Q: The target is a DUF4825 domain-containing protein from Porphyromonas: MNRKSTKEQTADAFIYKFKTPYVGDNTKVIGIVDNLEYPDGLKYSSIEIKSKDLTLLVKMKQRKNVERDKLFRDAVMTFALIDNLKSLRYVNSITNEIIATFNRDEVNQMLKKNYLQIPVSSATQLQV

The starting binder is a nanobody, numbered sequentially along its chain: EVQLVESGGGLVQAGGSLRLSCVASGITISDDYNAWYRQPPGNERDWVATIGPSQPFYADSVKGRFTVSRDNAKNTLYLQMNSLEPEDTATYYCWDTINDIWGQGTLVTVSS

This is the structural model for those sequences.
């Protein structure tokens, strides 16, 4: 279990500058994805936006298998910062195989079970 | 006062090259996400390229032909455009993401 440093808390506040209503906002979406920390074994490479499907693919350089649960906080933050995003897929950048898929409704349901909501102003609102 | 000013647009024949500049004042762009967008006549503004602190990103339609770069000493964003096509005709805008500031644009016309 990682504790956030003062630098990481400042980085969380910085990422909220990229908040956007639209998954089609390429520059802000790039800023979001580039400023998240990913689990050991995954390194962000690029994105693909499917605007008609409100879907974001985050392409990862993958060194090992990574459990879906390790990506949950990153997924919650991505949905928090992109208002109309409905589906988020983490994929292997070389093979295009799916590492994990998250949908907004699923994420909302999981957060409600813990009396939480997708955060609108700060990552510190998450207790998951 | 924070300001972005584009320059370098003009008329060029297909296959030609242009280099656009975007000079920033009132902010430092080196730790920011800066972008080029373009608006073809009668159409919506389209994303062209973004440069962050570490690496650039490009729209599929311009990959291999356009290069975005930044000169931190001059606080200037560049777009090198090669192998220009008539479809590249547009007003080109630079954008600073963190401050949400757009330039006024520079017109690029590519003739066949």
């Amino acid at each position: 279990m990682n504790r956030k440093s003062t630098k990481e808390q400042t980085a969380d506040a910085f990422i909220y500058k990229f908040k956007t209503p639209y998954v089609g906002d390429n520059t802000k979406v790039i800023g979001i994805v580039d400023n998240l920390e990913y689990p050991d074994g995954l390194k962000y490479s690029s994105i693909e936006i499917k605007s008609k499907d409100l879907t974001l693919l985050v392409k990862m350089k993958q060194r090992k298998n990574v459990e879906r649960d390790k990506l949950f906080r990153d997924a919650v933050m991505t949905f928090a910062l992109i208002d109309n995003l409905k589906s988020l897929r983490y994929v292997n950048s070389i093979t295009n195989e799916i590492i994990a898929t998250f949908n907004r409704d699923e994420v909302n349901q999981m957060l409600k079970k813990n009396y939480l909501q997708i955060p609108v102003s700060s990552a510190t609102q998450l207790q998951v | 006062e924070v300001q972005l000013v584009e320059s370098g647009g003009g008329l060029v024949q297909a296959g030609g090259s242009l280099r656009l500049s975007c000079v920033a004042s009132g902010i430092t762009i080196s730790d920011d996400y800066n972008a080029w967008y373009r608006q073809p006549p009668g159409n919506e503004r389209d994303w062209v390229a973004t440069i962050g602190p570490s690496q650039p990103f490009y729209a599929d339609s311009v990959k291999g032909r356009f290069t975005v770069s930044r000169d931190n000493a001059k606080n200037t964003l560049y777009l090198q455009m090669n192998s220009l096509e008539p479809e590249d005709t547009a007003t080109y805008y630079c954008w600073d993401t963190i401050n949400d500031i757009w330039g006024q644009g520079t017109l690029v016309t590519v003739s066949s």

A: All structures and binding changes here are computed from predicted interfaces rather than measured.

Q: Estimate whether the binder mutations F57W and I98Q improve, impair or maintain binding.

A: They likely improve it greatly, and this becomes the running best. In CDR2, F57 rests against target I30 and Y44. The larger tryptophan also reaches D34 and S46, and hydrogen-bonds to Y44 and the S45 backbone. In CDR3, Q98 largely gives up isoleucine's packing on target F14, K17 and F18. The contacts point toward W57, but neither mutation is tested alone.

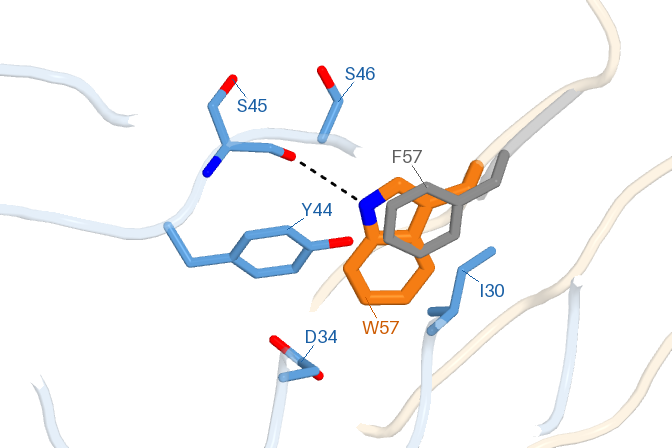
F57W near target I30, D34, Y44, S45 and S46, with the old side chain gray, the new one orange and target residues blue. Here and below, any dashes link polar atoms that lie close in one sampled model; the text counts only contacts that most of the models share.

Q: Is Y33W with T97D harmful or helpful?

A: Very harmful, the model suggests. In CDR1, Y33 lies against target F18, G31 and D34 and hydrogen-bonds to D34 and N35, while T97 in CDR3 touches target T27. The variant has no reliable pose, so its contacts cannot explain the loss.

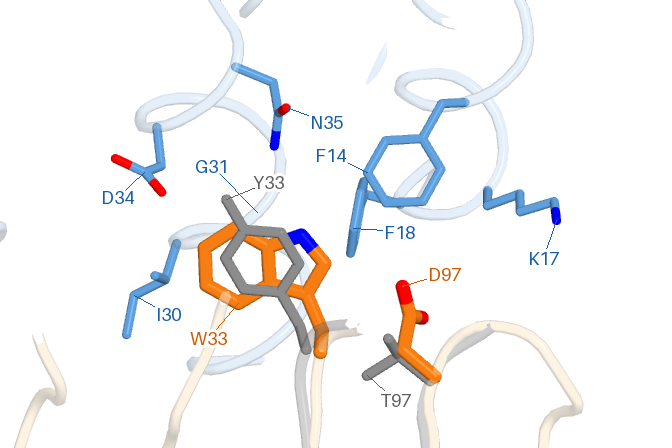
Y33W and T97D laid onto the earlier pose, near target F18, D34 and N35.

Q: Quick sanity check on Y33W with Q98L: gain, loss or wash?

A: A large predicted loss, again without a dependable pose. Binder Q98 only grazes target F14 and K17, so suspicion falls on Y33W, shared with the previous variant. Tryptophan is bulkier and lacks tyrosine's hydroxyl.

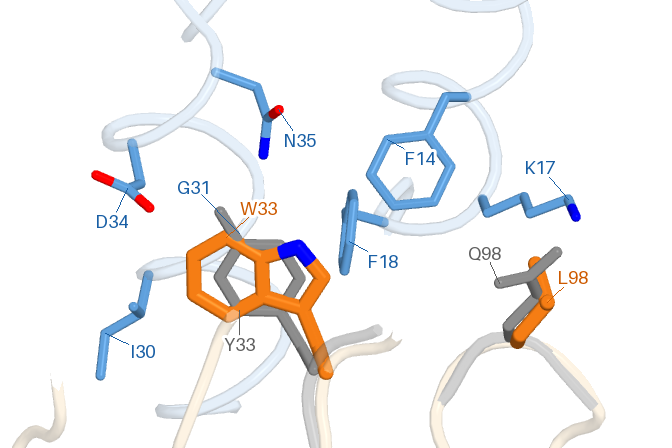
Y33W and Q98L laid onto the earlier pose, near target F14, K17, D34 and N35.

Q: Will D32E with T97E let the binder engage the target more strongly in the model?

A: No, far less strongly in the prediction. D32 in CDR1 has no steady contact, T97 touches target T27, and the variant cannot be placed with confidence. A longer, charged side chain may fit poorly at 97.

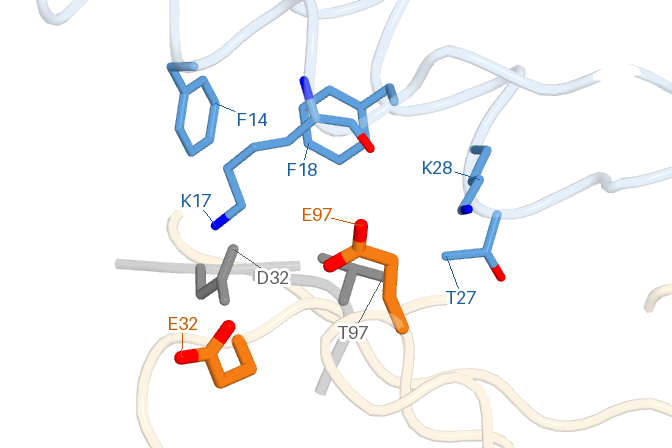
T97E and D32E, with target F18, T27 and K28.

Q: Is binding lost with N34L and Q55R?

A: No, a gain is predicted, and both join the running best. In CDR2, Q55 only brushes target S45, whereas the longer arginine hydrogen-bonds to its backbone. Binder position 34 in CDR1 has no steady contact before or after, so any contribution from it is unexplained.

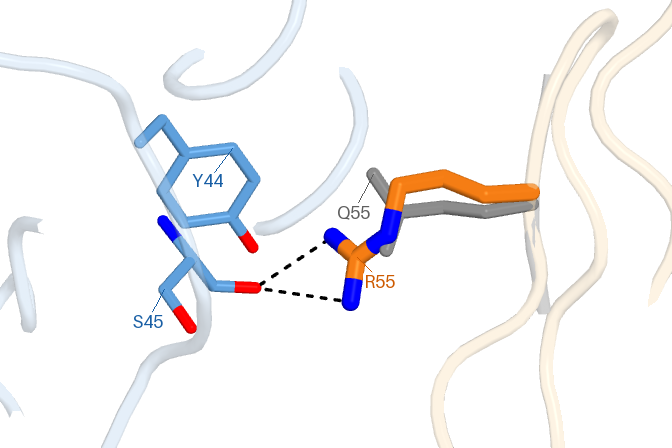
Q55R beside target Y44 and S45.

Q: Is the Y33K and T97S variant worth synthesizing if my goal is tighter predicted binding?

A: No, it is expected to bind much worse. No clear pose emerges. Lysine lacks the ring that Y33 sets against target F18 and G31, and serine removes a methyl group from T97, which now sits against target F18, T27 and K28. Either could matter.

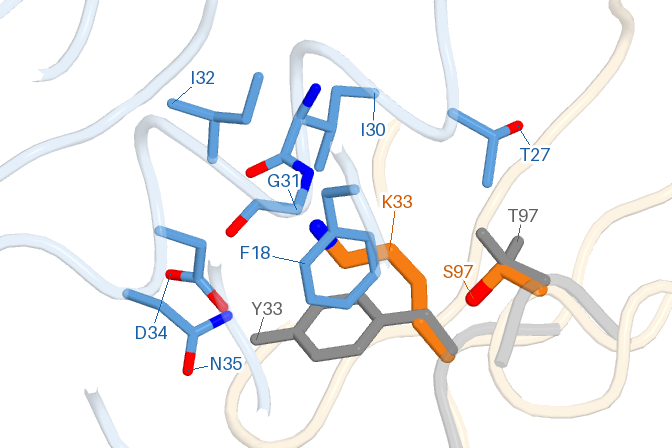
Y33K and T97S laid onto the earlier pose, near target F18, T27, D34 and N35.

Q: Would you expect T50N with T97L to improve, impair or maintain binding?

A: It likely impairs binding severely. T50 in CDR2 hydrogen-bonds to target T27 and packs against T27 and I30, and binder T97 also touches T27. The new pose is uncertain, but larger side chains may crowd this spot.

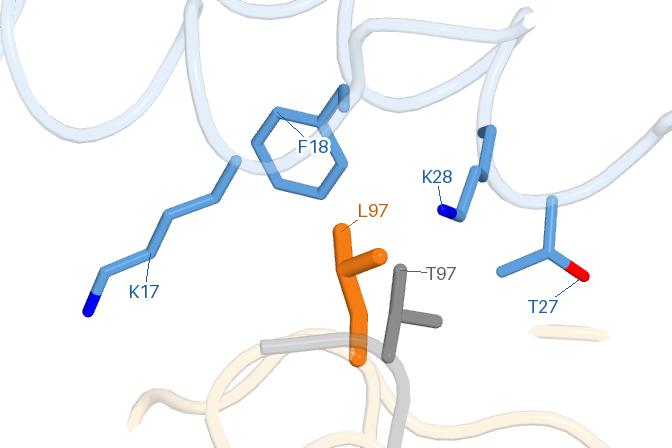
T97L laid onto the earlier pose, near target K17, F18, T27 and K28.

Q: Is W57Q with Q98A harmful or helpful?

A: Very harmful to predicted binding. Q57 keeps a hydrogen bond to target Y44 but stops packing on D34 and Y44, and binder positions 55 and 57 both lose their bonds to the S45 backbone. A98 gives up glutamine's packing on target K17 and F18. A new bond from binder S54 to target D34 apparently cannot compensate.

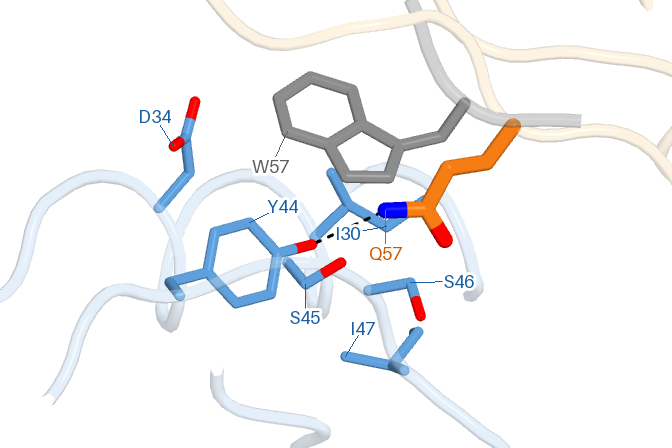
W57Q near target I30, D34, Y44, S45 and S46.

Q: Quick check on W95I with T97Y: gain, loss or wash?

A: A large computed loss. In CDR3, W95 leans on target T27 and K28, while the smaller isoleucine makes no steady contact. Y97 touches those residues but loses F18. The pose shifts, and binder W57 loses its hold on target S45 and S46, suggesting that the disturbance spreads across the interface.

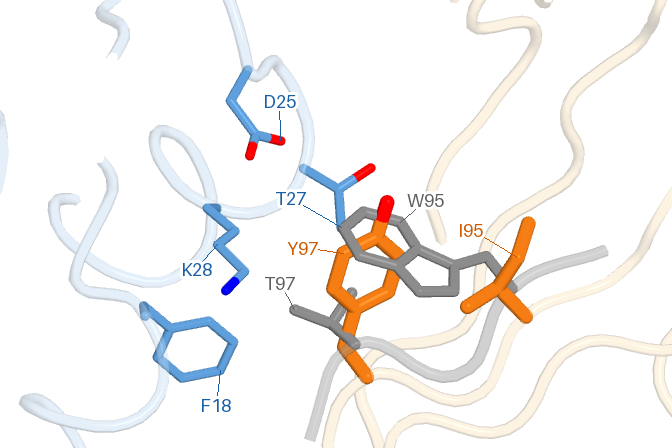
T97Y and W95I near target F18, D25, T27 and K28.

Q: Is A35T with T97N expected to make the binder engage more strongly?

A: No, much less strongly, by the model's estimate. In CDR1, T35 trades alanine's packing on target T27 for a hydrogen bond. N97 keeps target F18 and bonds to K28. However, packing disappears between binder Y33, T50 and Q98 and target G31, T27 and K17, respectively, which may outweigh the new bonds.

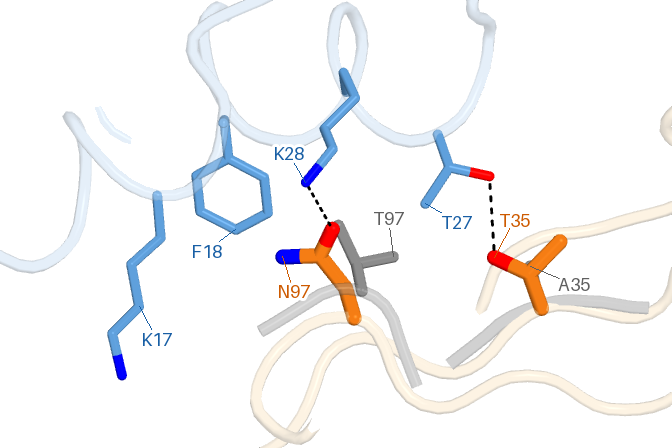
T97N and A35T near target K17, F18, T27 and K28.

Q: Is binding lost with Y33D and P53R?

A: Yes, predicted binding declines sharply. The binder adopts a different pose, with D33 forming a salt bridge to target R68 in place of tyrosine's contacts. In CDR2, R53 skims target E67, where proline had no steady partner. The salt bridge seems a poor exchange for the original site.

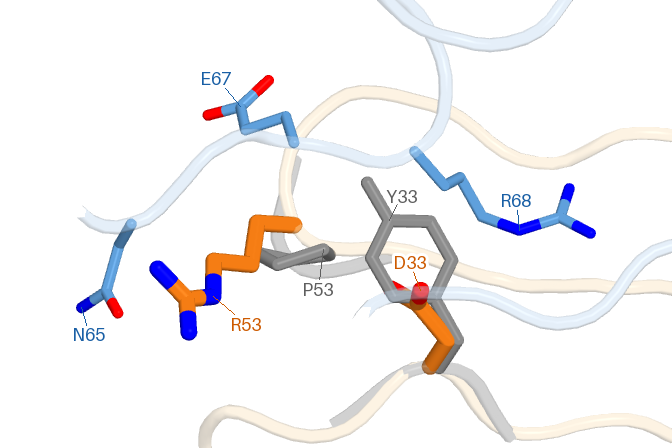
Y33D and P53R near target N65, E67 and R68, with the old binder laid onto the new pose.

Q: Going by predicted affinity, is Y33F with R55K worth synthesizing?

A: No, it is predicted to bind far worse. Both mutations look conservative, yet no trustworthy pose remains. Phenylalanine lacks the hydroxyl suited to bonding with target D34 and N35, and lysine may not reproduce arginine's bond to the S45 backbone.

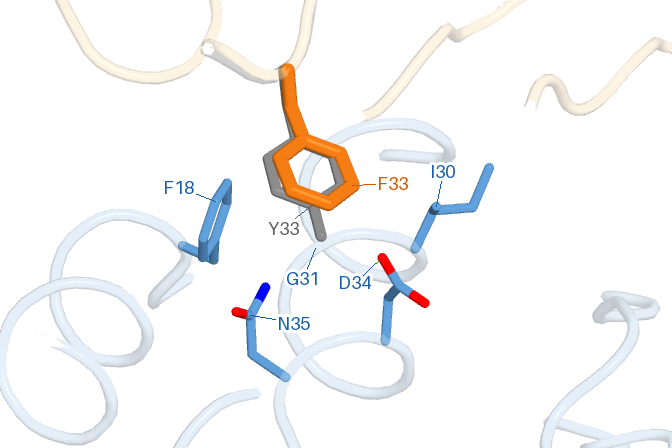
Y33F laid onto the earlier pose, near target F18, G31, D34 and N35.

Q: Estimate whether P53S with W57R improves, impairs or maintains binding.

A: It likely impairs it greatly. R57 keeps the hydrogen bonds to target Y44 and S45 but loses packing on D34 and S46. Binder S53 grazes target D34, and binder S54 bonds to it. Hydrogen bonds seemingly cannot replace tryptophan's broad ring.

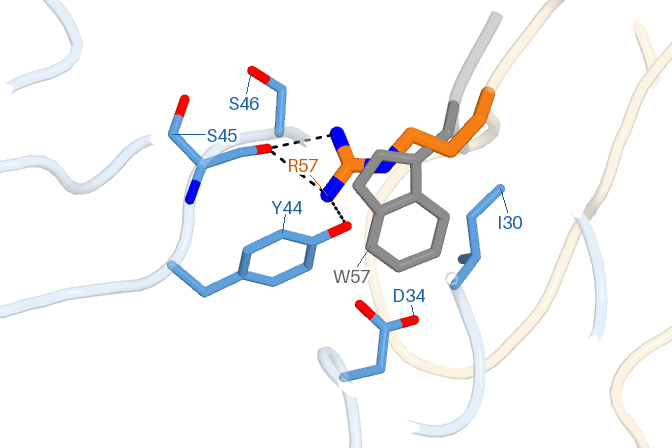
W57R near target I30, D34, Y44, S45 and S46.

Q: Is A35L with T50I harmful or helpful?

A: Very harmful, according to the prediction, which finds no convincing pose. Both original residues sit against target T27. The bulkier replacements may not fit there, and isoleucine cannot supply threonine's side-chain hydrogen bond.

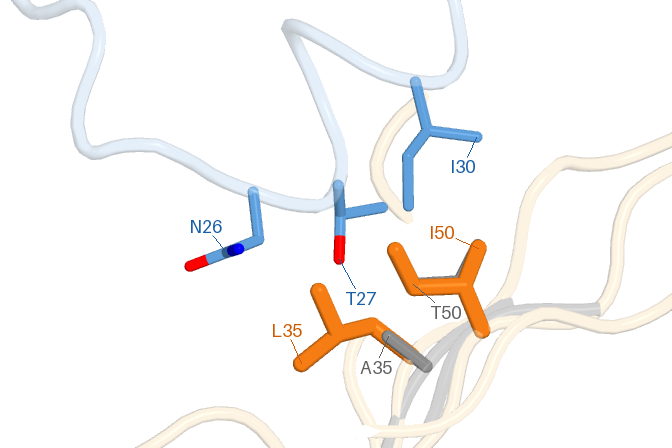
T50I and A35L laid onto the earlier pose, near target N26, T27 and I30.

Q: Y33N with P53E: gain, loss or wash?

A: A large predicted loss, with the pose unresolved. Binder P53 has no steady contact to lose. Asparagine at 33 can hydrogen-bond, but is probably too short to span target F18, D34 and N35 as tyrosine does.

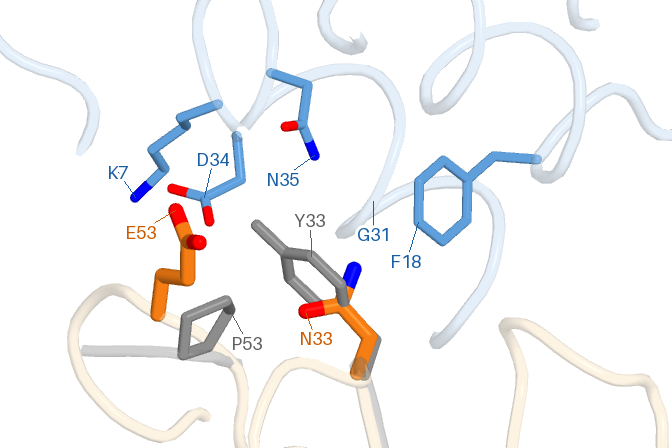
Y33N and P53E laid onto the earlier pose, near target F18, D34 and N35.

Q: Is Y33Q with R55Y predicted to let the binder hold the target more strongly?

A: No, it is expected to hold far less strongly. The mutations remove the ring against target F18 and the arginine bonded to target S45. Without a reliable pose or separate variants, the blame cannot be divided.

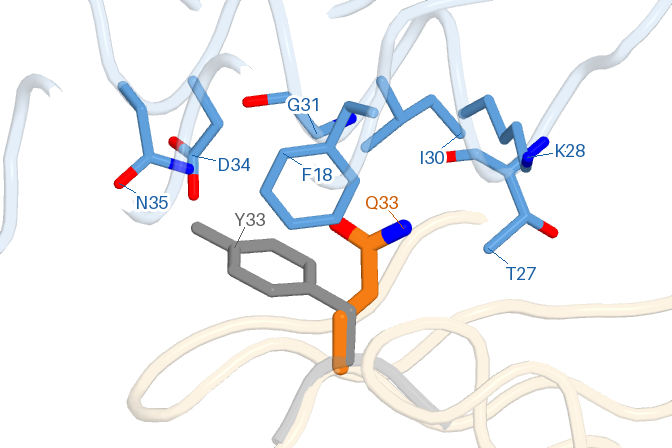
Y33Q laid onto the earlier pose, near target F18, G31, D34 and N35.

Q: Is binding lost with W57F and Q98N?

A: Yes, modelled binding falls steeply. F57 still touches target I30, D34 and Y44 but loses S46 and the hydrogen bonds to Y44 and S45. The shorter N98 only brushes target F14 and F18, where Q98 packs against K17 and F18. Binder R55 gains contacts with target Y44 and S45, apparently not enough.

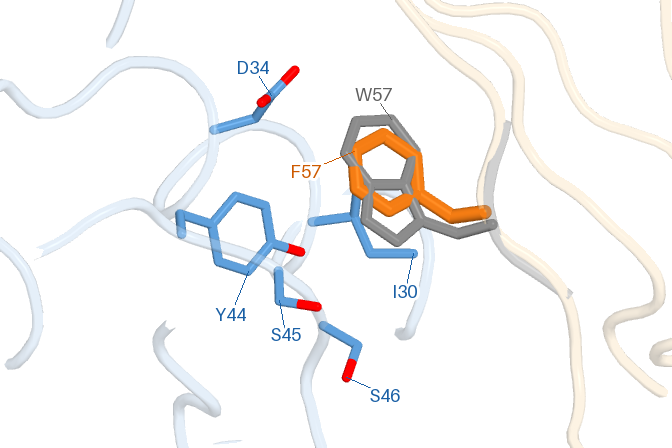
W57F near target I30, D34, Y44, S45 and S46.

Q: Is the D31N and T97N variant worth making if I want higher predicted affinity?

A: Yes, it is predicted to bind better and becomes the running best. N97 keeps threonine's contact with target F18 and hydrogen-bonds to K28 and the K17 backbone, though binder T50, W57 and Q98 lose some packing. In CDR1, N31 newly grazes target F14. T97N fares badly alongside A35T, so the accompanying mutation evidently matters.

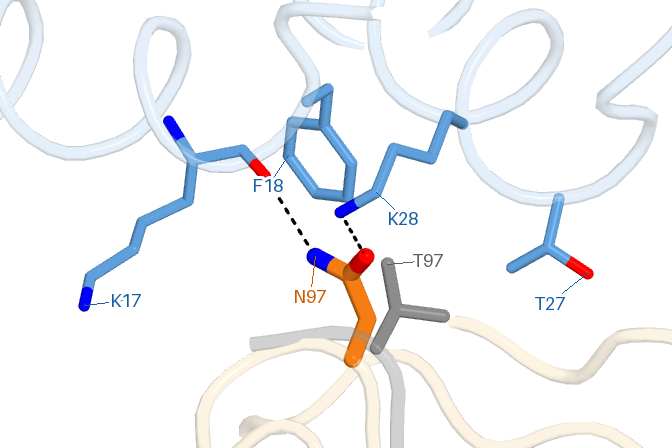
T97N near target K17, F18, T27 and K28.

Q: Does A35S with D100E improve, impair or maintain binding?

A: It likely improves it, and both are carried forward. S35 replaces alanine's packing on target T27 with a hydrogen bond, as threonine does, but its smaller size may fit better. In CDR3, E100 comes just within reach of target K17 and K28. Binder N97 gains packing on T27, while binder W47 loses a bond to T27, T50 its packing there, and W95 its packing on K28.

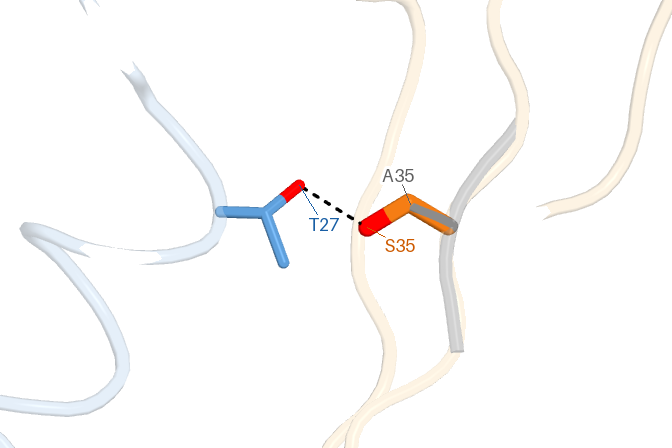
A35S beside target T27.

Q: Which design is best overall?

A: The one carrying D31N, N34L, A35S, Q55R, F57W, T97N, I98Q and D100E. It has a confidently modelled interface and is predicted to bind far better than the start: EVQLVESGGGLVQAGGSLRLSCVASGITISNDYLSWYRQPPGNERDWVATIGPSRPWYADSVKGRFTVSRDNAKNTLYLQMNSLEPEDTATYYCWDNQNEIWGQGTLVTVSS

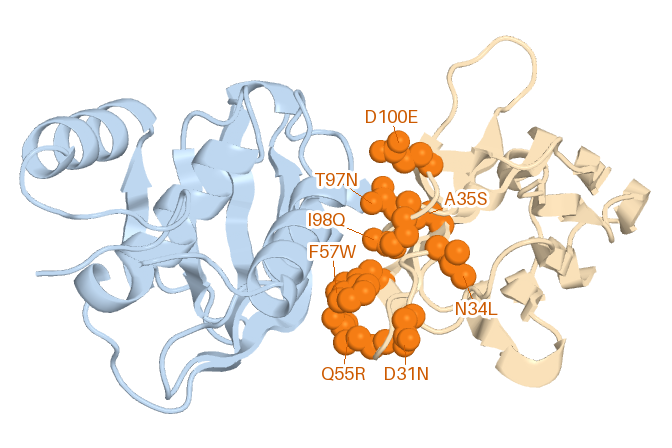
The final complex, with the target pale blue, the binder pale orange and side chains that differ from the start as orange spheres.

Q: What does this target want from a binder?

A: The predictions favor aromatic side chains that also hydrogen-bond: tyrosine at binder 33, against target F18, G31, D34 and N35, and tryptophan at 57, spanning target I30 and D34 in a helix and Y44 and S45 in a strand. Binder R55 adds a backbone bond to that strand.

Around target T27, they favor a small residue such as serine at binder 35, with binder Y37 bonding to T27, W95 resting on it and W47 covering target N26 and I30. At binder 97, asparagine can link target K17, F18 and K28, with binder Q98 against target F14.

They argue against replacing binder Y33 or W57, even conservatively, adding bulk at 35 or 50, shrinking W95, or putting acidic or large side chains at 97. Because the mutations come in pairs, these preferences for individual positions remain inferences.